The target was the cell division protein SepF from Actinomycetes.

Target sequence: MVKTLHPQNYADVYHVGDYFRQGNSVLMDLSALPNAEARQLVDFAAGMVVARDGSMERVASKVFLLTHPKEDA

Starting nanobody (VHH), numbered sequentially rather than by an antibody scheme: QVQLVETGGGLVQPGGSLRLSCTASGFTVSDYLMTWYRQAPGKQRELVAVIPRGATGGNYTDSVRGRFTISRDNTKNMVYLQMNSLKPEDTAVYYCNVVELNSWGQGTQVTVSS

Co-folded model of the target and the binder:
């Protein structure tokens, strides 16, 4: 399932983490954050997704999609 | 203008090592999260390693953890991927990427075969 999140501050990173760990894809819209916090959240998300064999891509300005690996059929 | 150029790929035997380089221009590598992706023939592109801005170490996918090391040299504006204990399943085109700028290099071919 894809969960769209709009973090309002860096502490909202815990919500991004929780939804991703539950197996959701996360559409992470960082447009409400100052650039410094947005960068920190991007760094967190990248470390989290790679450690779980996932991926992260930019789908629009300050909007990132976090995905899990595809499973074998 | 943002540009990334990967070099260092080649043919190597299983168990061998290669060091990939990514030369960046138009931006400073220390200001951005830098990543390496790879794409094997017929497969989806997969994230391999990341190095957060300002960091001296990175994080890795399970399949390469302990064998690959991502690093950067801010004085040369370069990012590296040191690949040790290479396996045939590591065969792919390797891409350097800046996710925040949606910028990709052209890739460098790594082939691990007897």
């Amino acid at each position: 399932m894809v969960k769209t999140l709009h973090p309002q501050n860096y502490a909202d990173v815990y919500h991004v983490g929780d939804y991703f760990r539950q197996g959701n894809s996360v559409l992470m819209d960082l447009s409400a954050l100052p650039n410094a916090e947005a960068r920190q959240l991007v760094d967190f998300a990248a470390g989290m997704v790679v450690a779980r064999d996932g991926s992260m891509e930019r789908v629009a300005s300050k909007v990132f999609l976090l995905t899990h690996p595809k499973e074998d059929a | 203008q943002v540009q990334l150029v990967e070099t260092g790929g080649g043919l190597v035997q299983p168990g061998g090592s290669l060091r990939l380089s990514c030369t960046a221009s138009g931006f400073t590598v220390s200001d951005y999260l830098m990543t390496w992706y790879r794409q094997a023939p017929g497969k989806q592109r997969e994230l391999v390693a990341v190095i957060p801005r300002g960091a001296t170490g990175g994080n890795y996918t399970d399949s390469v953890r302990g064998r690959f090391t991502i690093s950067r040299d801010n004085t040369k504006n370069m990012v590296y991927l040191q690949m040790n204990s290479l396996k045939p399943e590591d065969t792919a085109v390797y891409y350097c990427n800046v996710v925040e700028l949606n910028s990709w290099g052209q890739g460098t071919q790594v082939t691990v075969s007897s």

Every structure and every change in binding described here was predicted by computation, and none was measured.

The first step, R53L, was predicted to weaken binding greatly. In the nanobody's CDR2, R53 had formed a salt bridge with the target's D43 and a hydrogen bond to the backbone of the target's R39. It had also rested against both residues, despite sharing a positive charge with R39. A leucine side chain can supply neither polar interaction, which probably explains why the variant could not be placed reliably on the target. The starting sequence remained the working design.

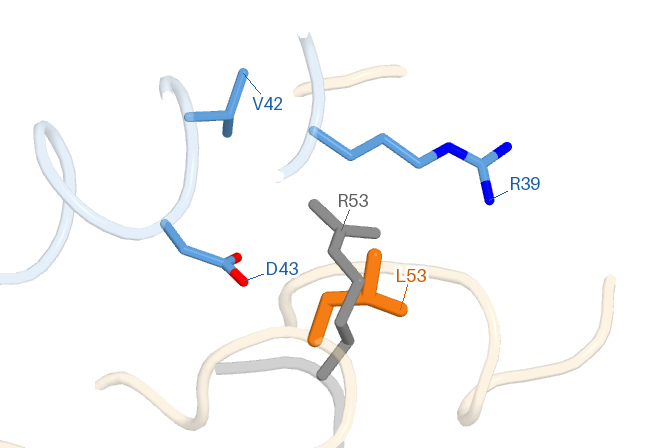
R53L beside the target's R39, V42 and D43, with the old side chain in gray, the new one in orange and target residues in blue. Only one of the repeated predictions is pictured each time, with dashes for its possible hydrogen bonds; the text goes by what most predictions agree on, which may be fewer bonds.

With N59L, also in CDR2, predicted binding was reduced. The asparagine had lain against the target's V50, whereas leucine only grazed that valine and the target's G47. The binder's T61 picked up contact with the target's D53, but its L47 lost side-chain contact with S55 and its R53 fitted less closely against D43. A hydrophobic residue next to a valine sounds attractive, yet leucine's shape apparently did not suit the spot. The swap was dropped.

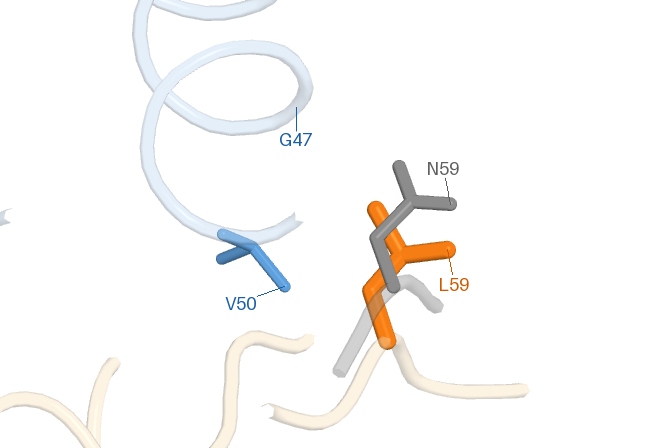
N59L with the target's G47 and V50.

E100W, in CDR3, was predicted to be beneficial. Glutamate had touched the target's V42 and F64 and made a backbone hydrogen bond to R58. Tryptophan kept all of that and also reached N35, A38, R39 and K62. Its broad ring system likely suited a patch built from nonpolar side chains and the long carbon stems of arginine and lysine.

The surrounding contacts shifted too. The binder's D31 gained a backbone hydrogen bond to the target's R39, its Y32 settled against that same arginine, and its R45 formed a salt bridge with E57. In exchange, CDR2 gave up some contact with the target helix, at A46, D43 and the R39 backbone. This variant became the working design.

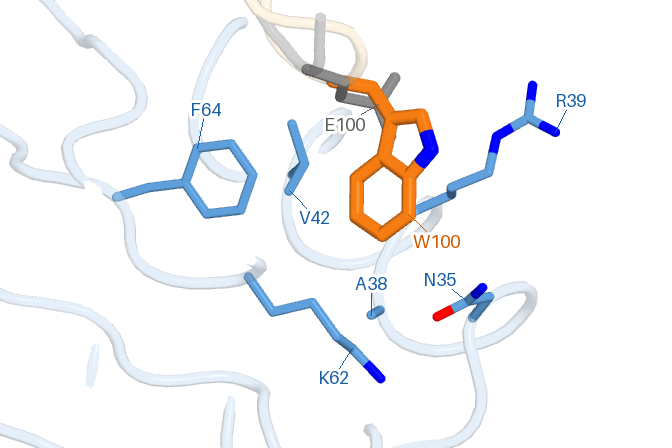
E100W among the target's N35, A38, R39, V42, K62 and F64.

Next came V50I in the binder's CDR2, which was predicted to be neutral. The valine had touched the target's own V50, and the slightly larger isoleucine reached the target's A46 as well. Meanwhile the binder's N59 lost contact with the target's V50, so the gain and the loss may have cancelled. The working design kept valine.

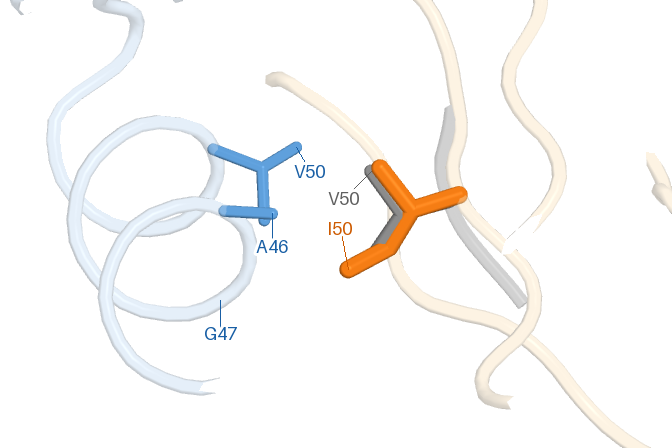
The binder's V50I near the target's A46, G47 and V50.

Predicted binding was essentially unchanged by Y32F in CDR1. Both aromatic rings lay against the target's R39, suggesting that the tyrosine hydroxyl contributed little. The salt bridge from the binder's R45 to the target's E57 disappeared without an evident cost. Tyrosine stayed.

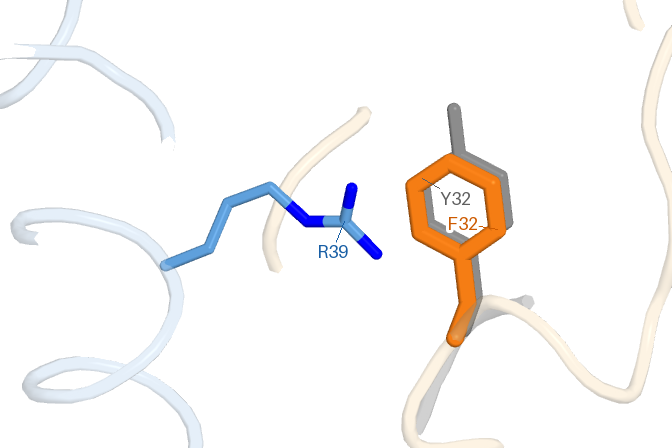
Y32F next to the target's R39.

N102S, in CDR3, was predicted to strengthen binding. Asparagine and serine both sat against the target's R58, and no other contact changed, so the contacts did not explain the gain. A smaller polar side chain may simply have been easier to accommodate there. The serine joined W100 in the working design.

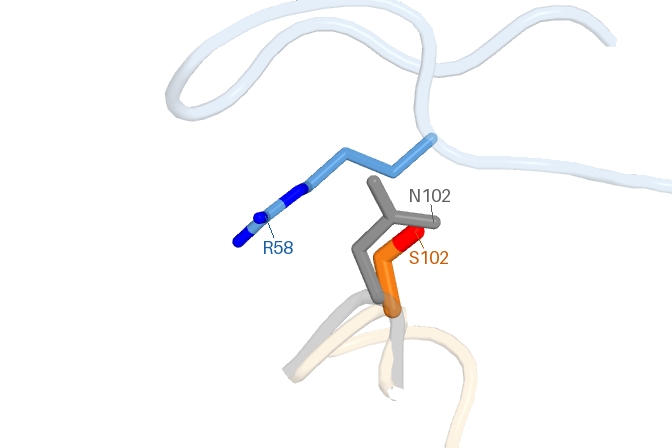
N102S next to the target's R58.

Predicted binding improved with V50I+V99I. The binder's I50 touched the target's V50, as the valine had, while N59 again lost that contact. In CDR3, I99 kept the valine's partners on the target, V42, M56 and F64, and the framework residue Y37 gained contact with the target's E57.

Isoleucine retains valine's branching near the backbone and adds one carbon, so it may have filled the hydrophobic space at position 99 more completely. The earlier neutral result for V50I pointed toward V99I or the combination as the source of the gain, but V99I was never tested alone. Both swaps were carried forward.

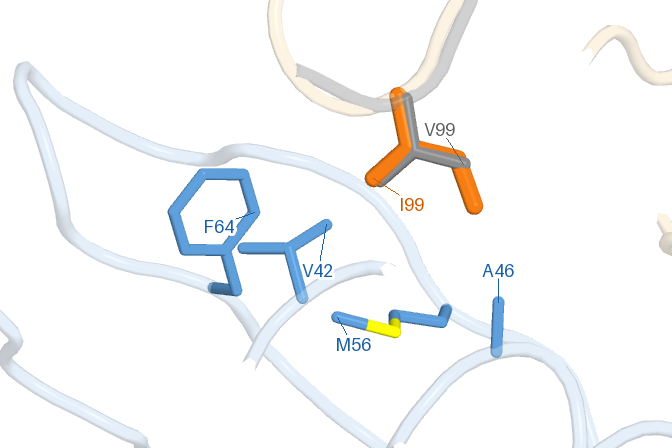
V99I among the target's V42, A46, M56 and F64.

The pair L33S+L101M was predicted to be strongly deleterious. In CDR1, L33 had rested on D43 and A46 of the target helix, and serine exchanged that packing for a hydrogen bond to D43. In CDR3, methionine preserved L101's backbone hydrogen bond to the target's R58. Elsewhere the binder's N59 regained the target's V50, while Y37 lost E57. Losing the leucine's nonpolar cover on the helix was the more obvious suspect, although the two swaps were not separated. Neither was kept.

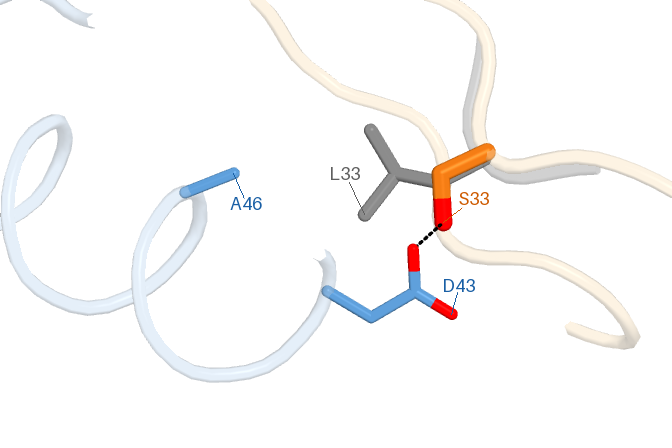
L33S with the target's D43 and A46.

L101I left predicted binding about the same. Either residue made the hydrogen bond to the target's R58 through its backbone, and nothing else at the interface changed. A main-chain interaction can survive a change of side chain, which plausibly accounted for the tolerance. The working design retained leucine.

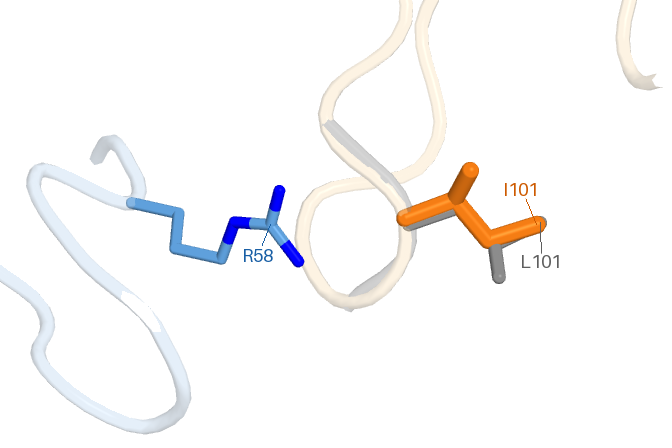
L101I beside the target's R58.

For L33G+W100D, predicted binding fell sharply. No dependable model of the complex emerged, so there were no new contacts to inspect. Glycine removed the side chain that had covered the target's D43 and A46, and aspartate put a small charged group in place of the ring that had spanned the patch around V42 and F64. Either loss could have been damaging, and the pair was discarded.

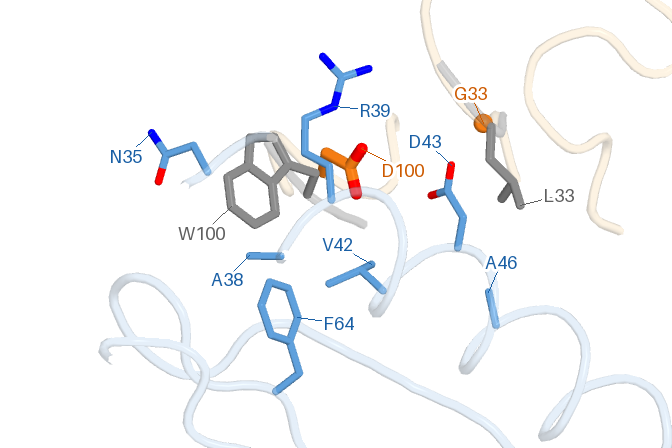
L33G+W100D overlaid on the working design's pose, with target residues including R39, V42, D43, A46 and F64.

W100L was predicted to weaken binding substantially. Leucine still touched the target's R39 and V42, but it lost N35, A38, K62 and F64, along with the backbone hydrogen bond to R58. The binder's R53 formed a salt bridge with D43, and its Y37 came away from E57. Hydrophobicity alone was evidently insufficient, and the site seemed to need tryptophan's reach and flat surface. W100 was retained.

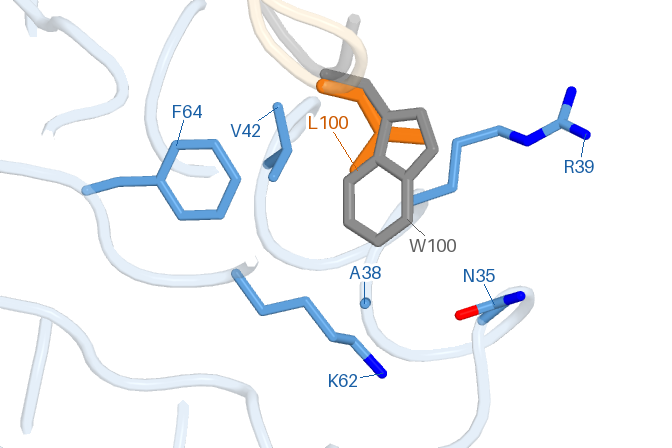
W100L among the target's N35, A38, R39, V42, K62 and F64.

The step L33V+W100D was likewise predicted to be highly deleterious, and the binding geometry was too uncertain to interpret. Valine was a milder replacement than glycine for the leucine over the target's D43 and A46, but the tryptophan's broad contact was again removed. With aspartate at position 100 in both pairs, this said little about valine itself. The working design was unchanged.

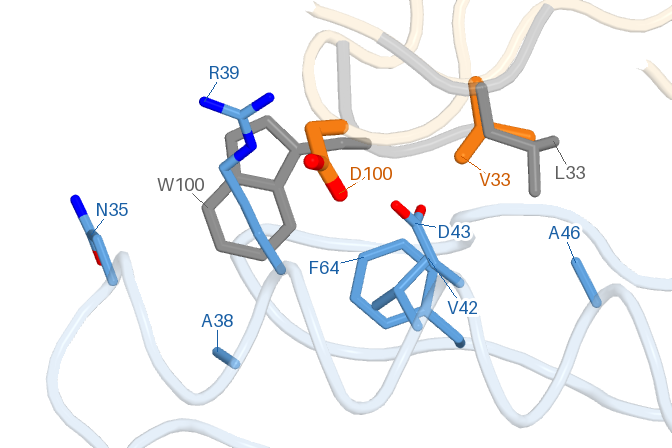
L33V+W100D superimposed on the working design's pose, with target residues including R39, V42, D43, A46 and F64.

S102H reduced predicted binding. Histidine stayed against the target's R58, like serine, and even added a hydrogen bond to its backbone. However, the neighboring binder residue L101 lost its own backbone hydrogen bond to R58, and Y37 lost contact with the target's E57. The larger ring may have nudged CDR3 out of position. Serine had now outperformed both asparagine and histidine, consistent with a preference for a small residue, and it stayed.

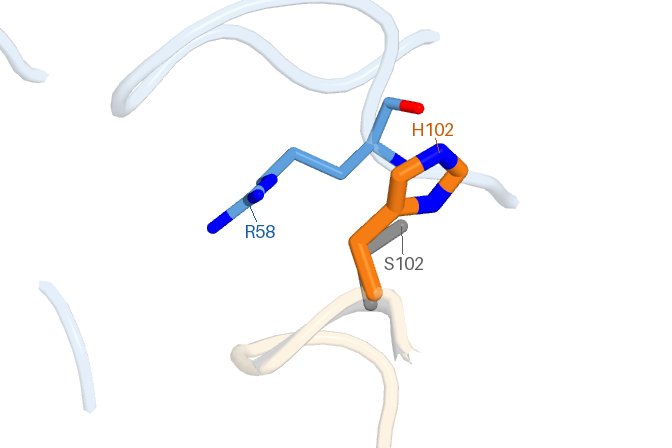
S102H beside the target's R58.

On its own, W100D was predicted to cause a large loss of binding. Aspartate made only glancing contact with the target's R39, R58 and F64, and the backbone hydrogen bond was gone. The binder's D31 and Y32 both lost R39 and its Y37 lost E57, while R53 moved against R39 and formed a salt bridge with D43.

Nearby positive charges on the target did not rescue the acid, probably because it was too short and polar to cover the patch. This swap could have accounted for both earlier pairs containing it, leaving the effects of L33G and L33V unresolved. It was not adopted.

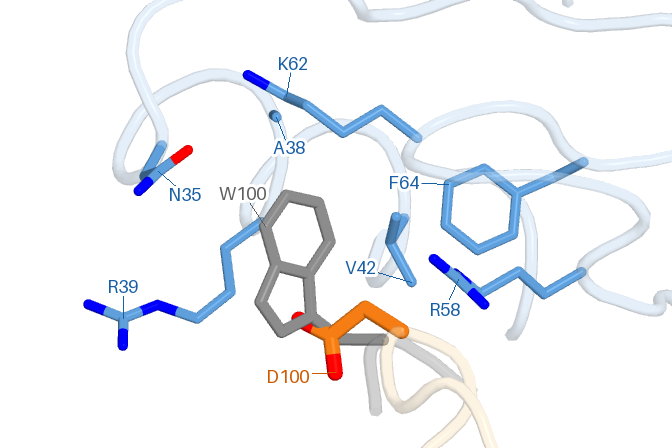
W100D with target residues including R39, V42, R58, K62 and F64.

Predicted binding was much reduced by Y32R+I50V, which yielded no trustworthy pose. Returning to valine opposite the target's V50 was a conservative change, and the two residues had performed alike earlier. Y32R, however, replaced an aromatic ring lying on the target's R39 with another positive charge. Repulsion and lost ring contact were the likelier causes, though the arginine was not tested separately. Y32 and I50 both remained.

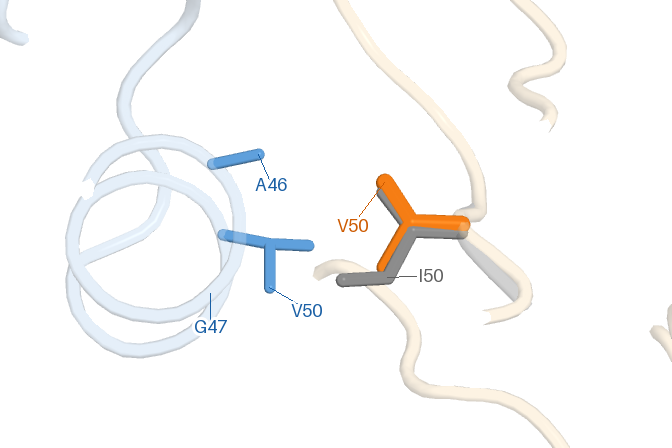
The binder's I50V laid onto the working design's pose, near the target's A46, G47 and V50.

I99R was predicted to be severely deleterious, and the complex could no longer be modelled with confidence. Isoleucine had nestled among the target's V42, M56 and F64. Arginine would bring a long, charged side chain into that nonpolar site, with the target's R58 and K62 nearby, so both size and charge probably worked against it. The swap was rejected.

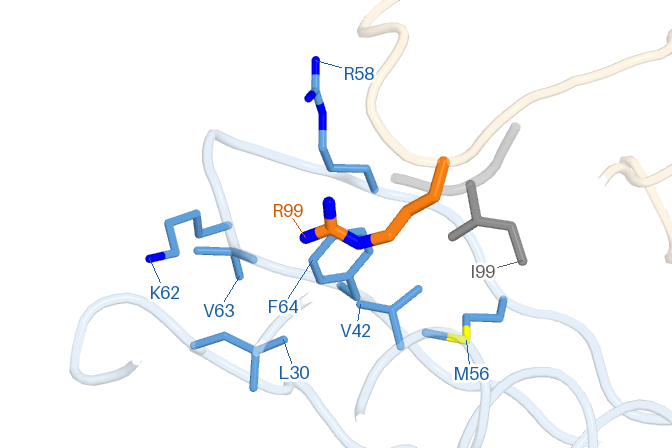
I99R overlaid on the working design's pose, with target residues including V42, M56, R58, K62 and F64.

Combining two hydrophobic replacements, I99L+W100V, was predicted to weaken binding markedly and gave no reliable binding mode. Leucine moved the branch point of the side chain facing the target's V42, M56 and F64, while valine removed most of the bulk at position 100. Given the result for W100L, losing tryptophan could have been enough, so leucine at position 99 could not be judged. Neither swap was carried forward.

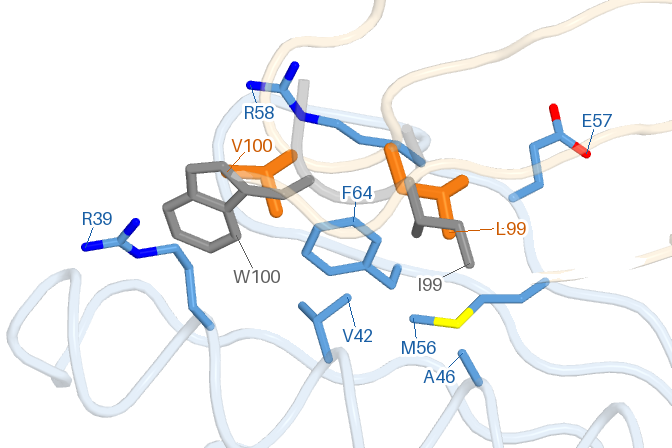
I99L+W100V with target residues including R39, V42, M56, R58 and F64.

With I99P+L101I, predicted binding dropped steeply. Proline touched only the target's M56, giving up V42 and F64, while I101 maintained the backbone hydrogen bond to R58. The framework residues Y37 and W104 both lost the target's E57, although the binder's R53 gained a salt bridge with D43. Since L101I alone had been neutral, proline was the probable cause. It offered less reach into the hydrophobic site and may also have distorted the CDR3 backbone. The pair was set aside.

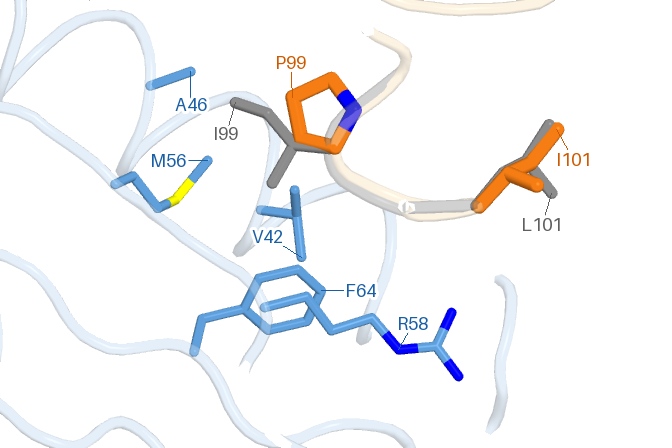
I99P+L101I with the target's V42, A46, M56, R58 and F64.

L33S+N59P was predicted to be very deleterious. Serine again traded packing on the target's D43 and A46 for a hydrogen bond to D43. Proline sat more closely against the target's V50 than N59, which by now only brushed it, and the binder's I50 reached A46. Both pairs containing L33S had fared badly, suggesting that the hydrogen bond was a poor substitute for leucine, but proline's backbone restriction could also have contributed. The working design stood.

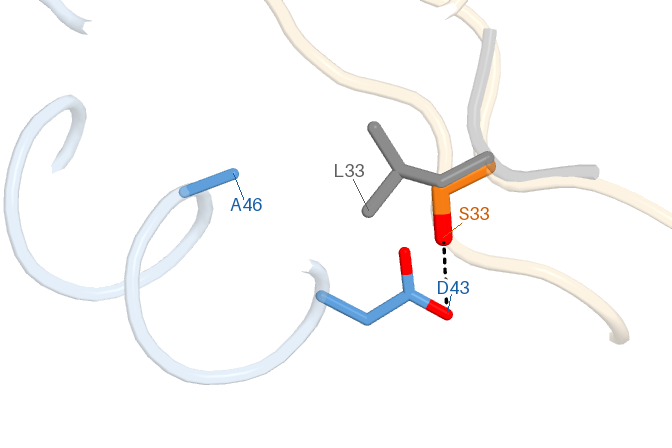
L33S beside the target's D43 and A46.

The best design overall carried V50I+V99I+E100W+N102S. Its predicted binding was greatly improved over the start, and its interface was modelled with confidence.

Final sequence: QVQLVETGGGLVQPGGSLRLSCTASGFTVSDYLMTWYRQAPGKQRELVAIIPRGATGGNYTDSVRGRFTISRDNTKNMVYLQMNSLKPEDTAVYYCNVIWLSSWGQGTQVTVSS

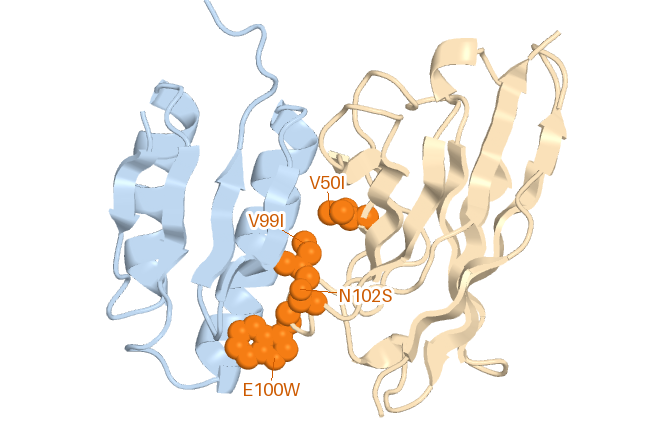
The whole final complex, with the target in pale blue, the binder in pale orange and the side chains that differ from the start as orange spheres.

The predictions favored a binder anchored by two adjacent CDR3 residues. Position 100 did best with tryptophan, spreading across the target's N35, A38, R39, V42, K62 and F64. Position 99 suited a branched hydrophobic residue against V42, M56 and F64, with isoleucine in the best design. Next to them, position 101 accepted leucine or isoleucine for its backbone hydrogen bond to the target's R58, and position 102 preferred a small serine.

Along the target helix, the predictions supported an aromatic residue at binder position 32 against R39 and isoleucine or valine at position 50 against the target's V50. Leucine at position 33 looked worth keeping over D43 and A46, though it was only changed in pairs. The binder's R53 had mattered in the starting design, even though it made no clear contact in the final model. Framework residues completed the interface, with Y37, R45, L47 and W104 along the target's S55 to E57 strand, and T61 and D62 beside the target's D53.

The changes to avoid, by these predictions, were smaller or acidic residues at binder position 100, arginine or proline at 99, histidine at 102, leucine at 53 or 59, and probably arginine at 32 or serine at 33. Broad, well-fitted nonpolar contact with the backbone hydrogen bonds intact was favored over adding an isolated polar interaction.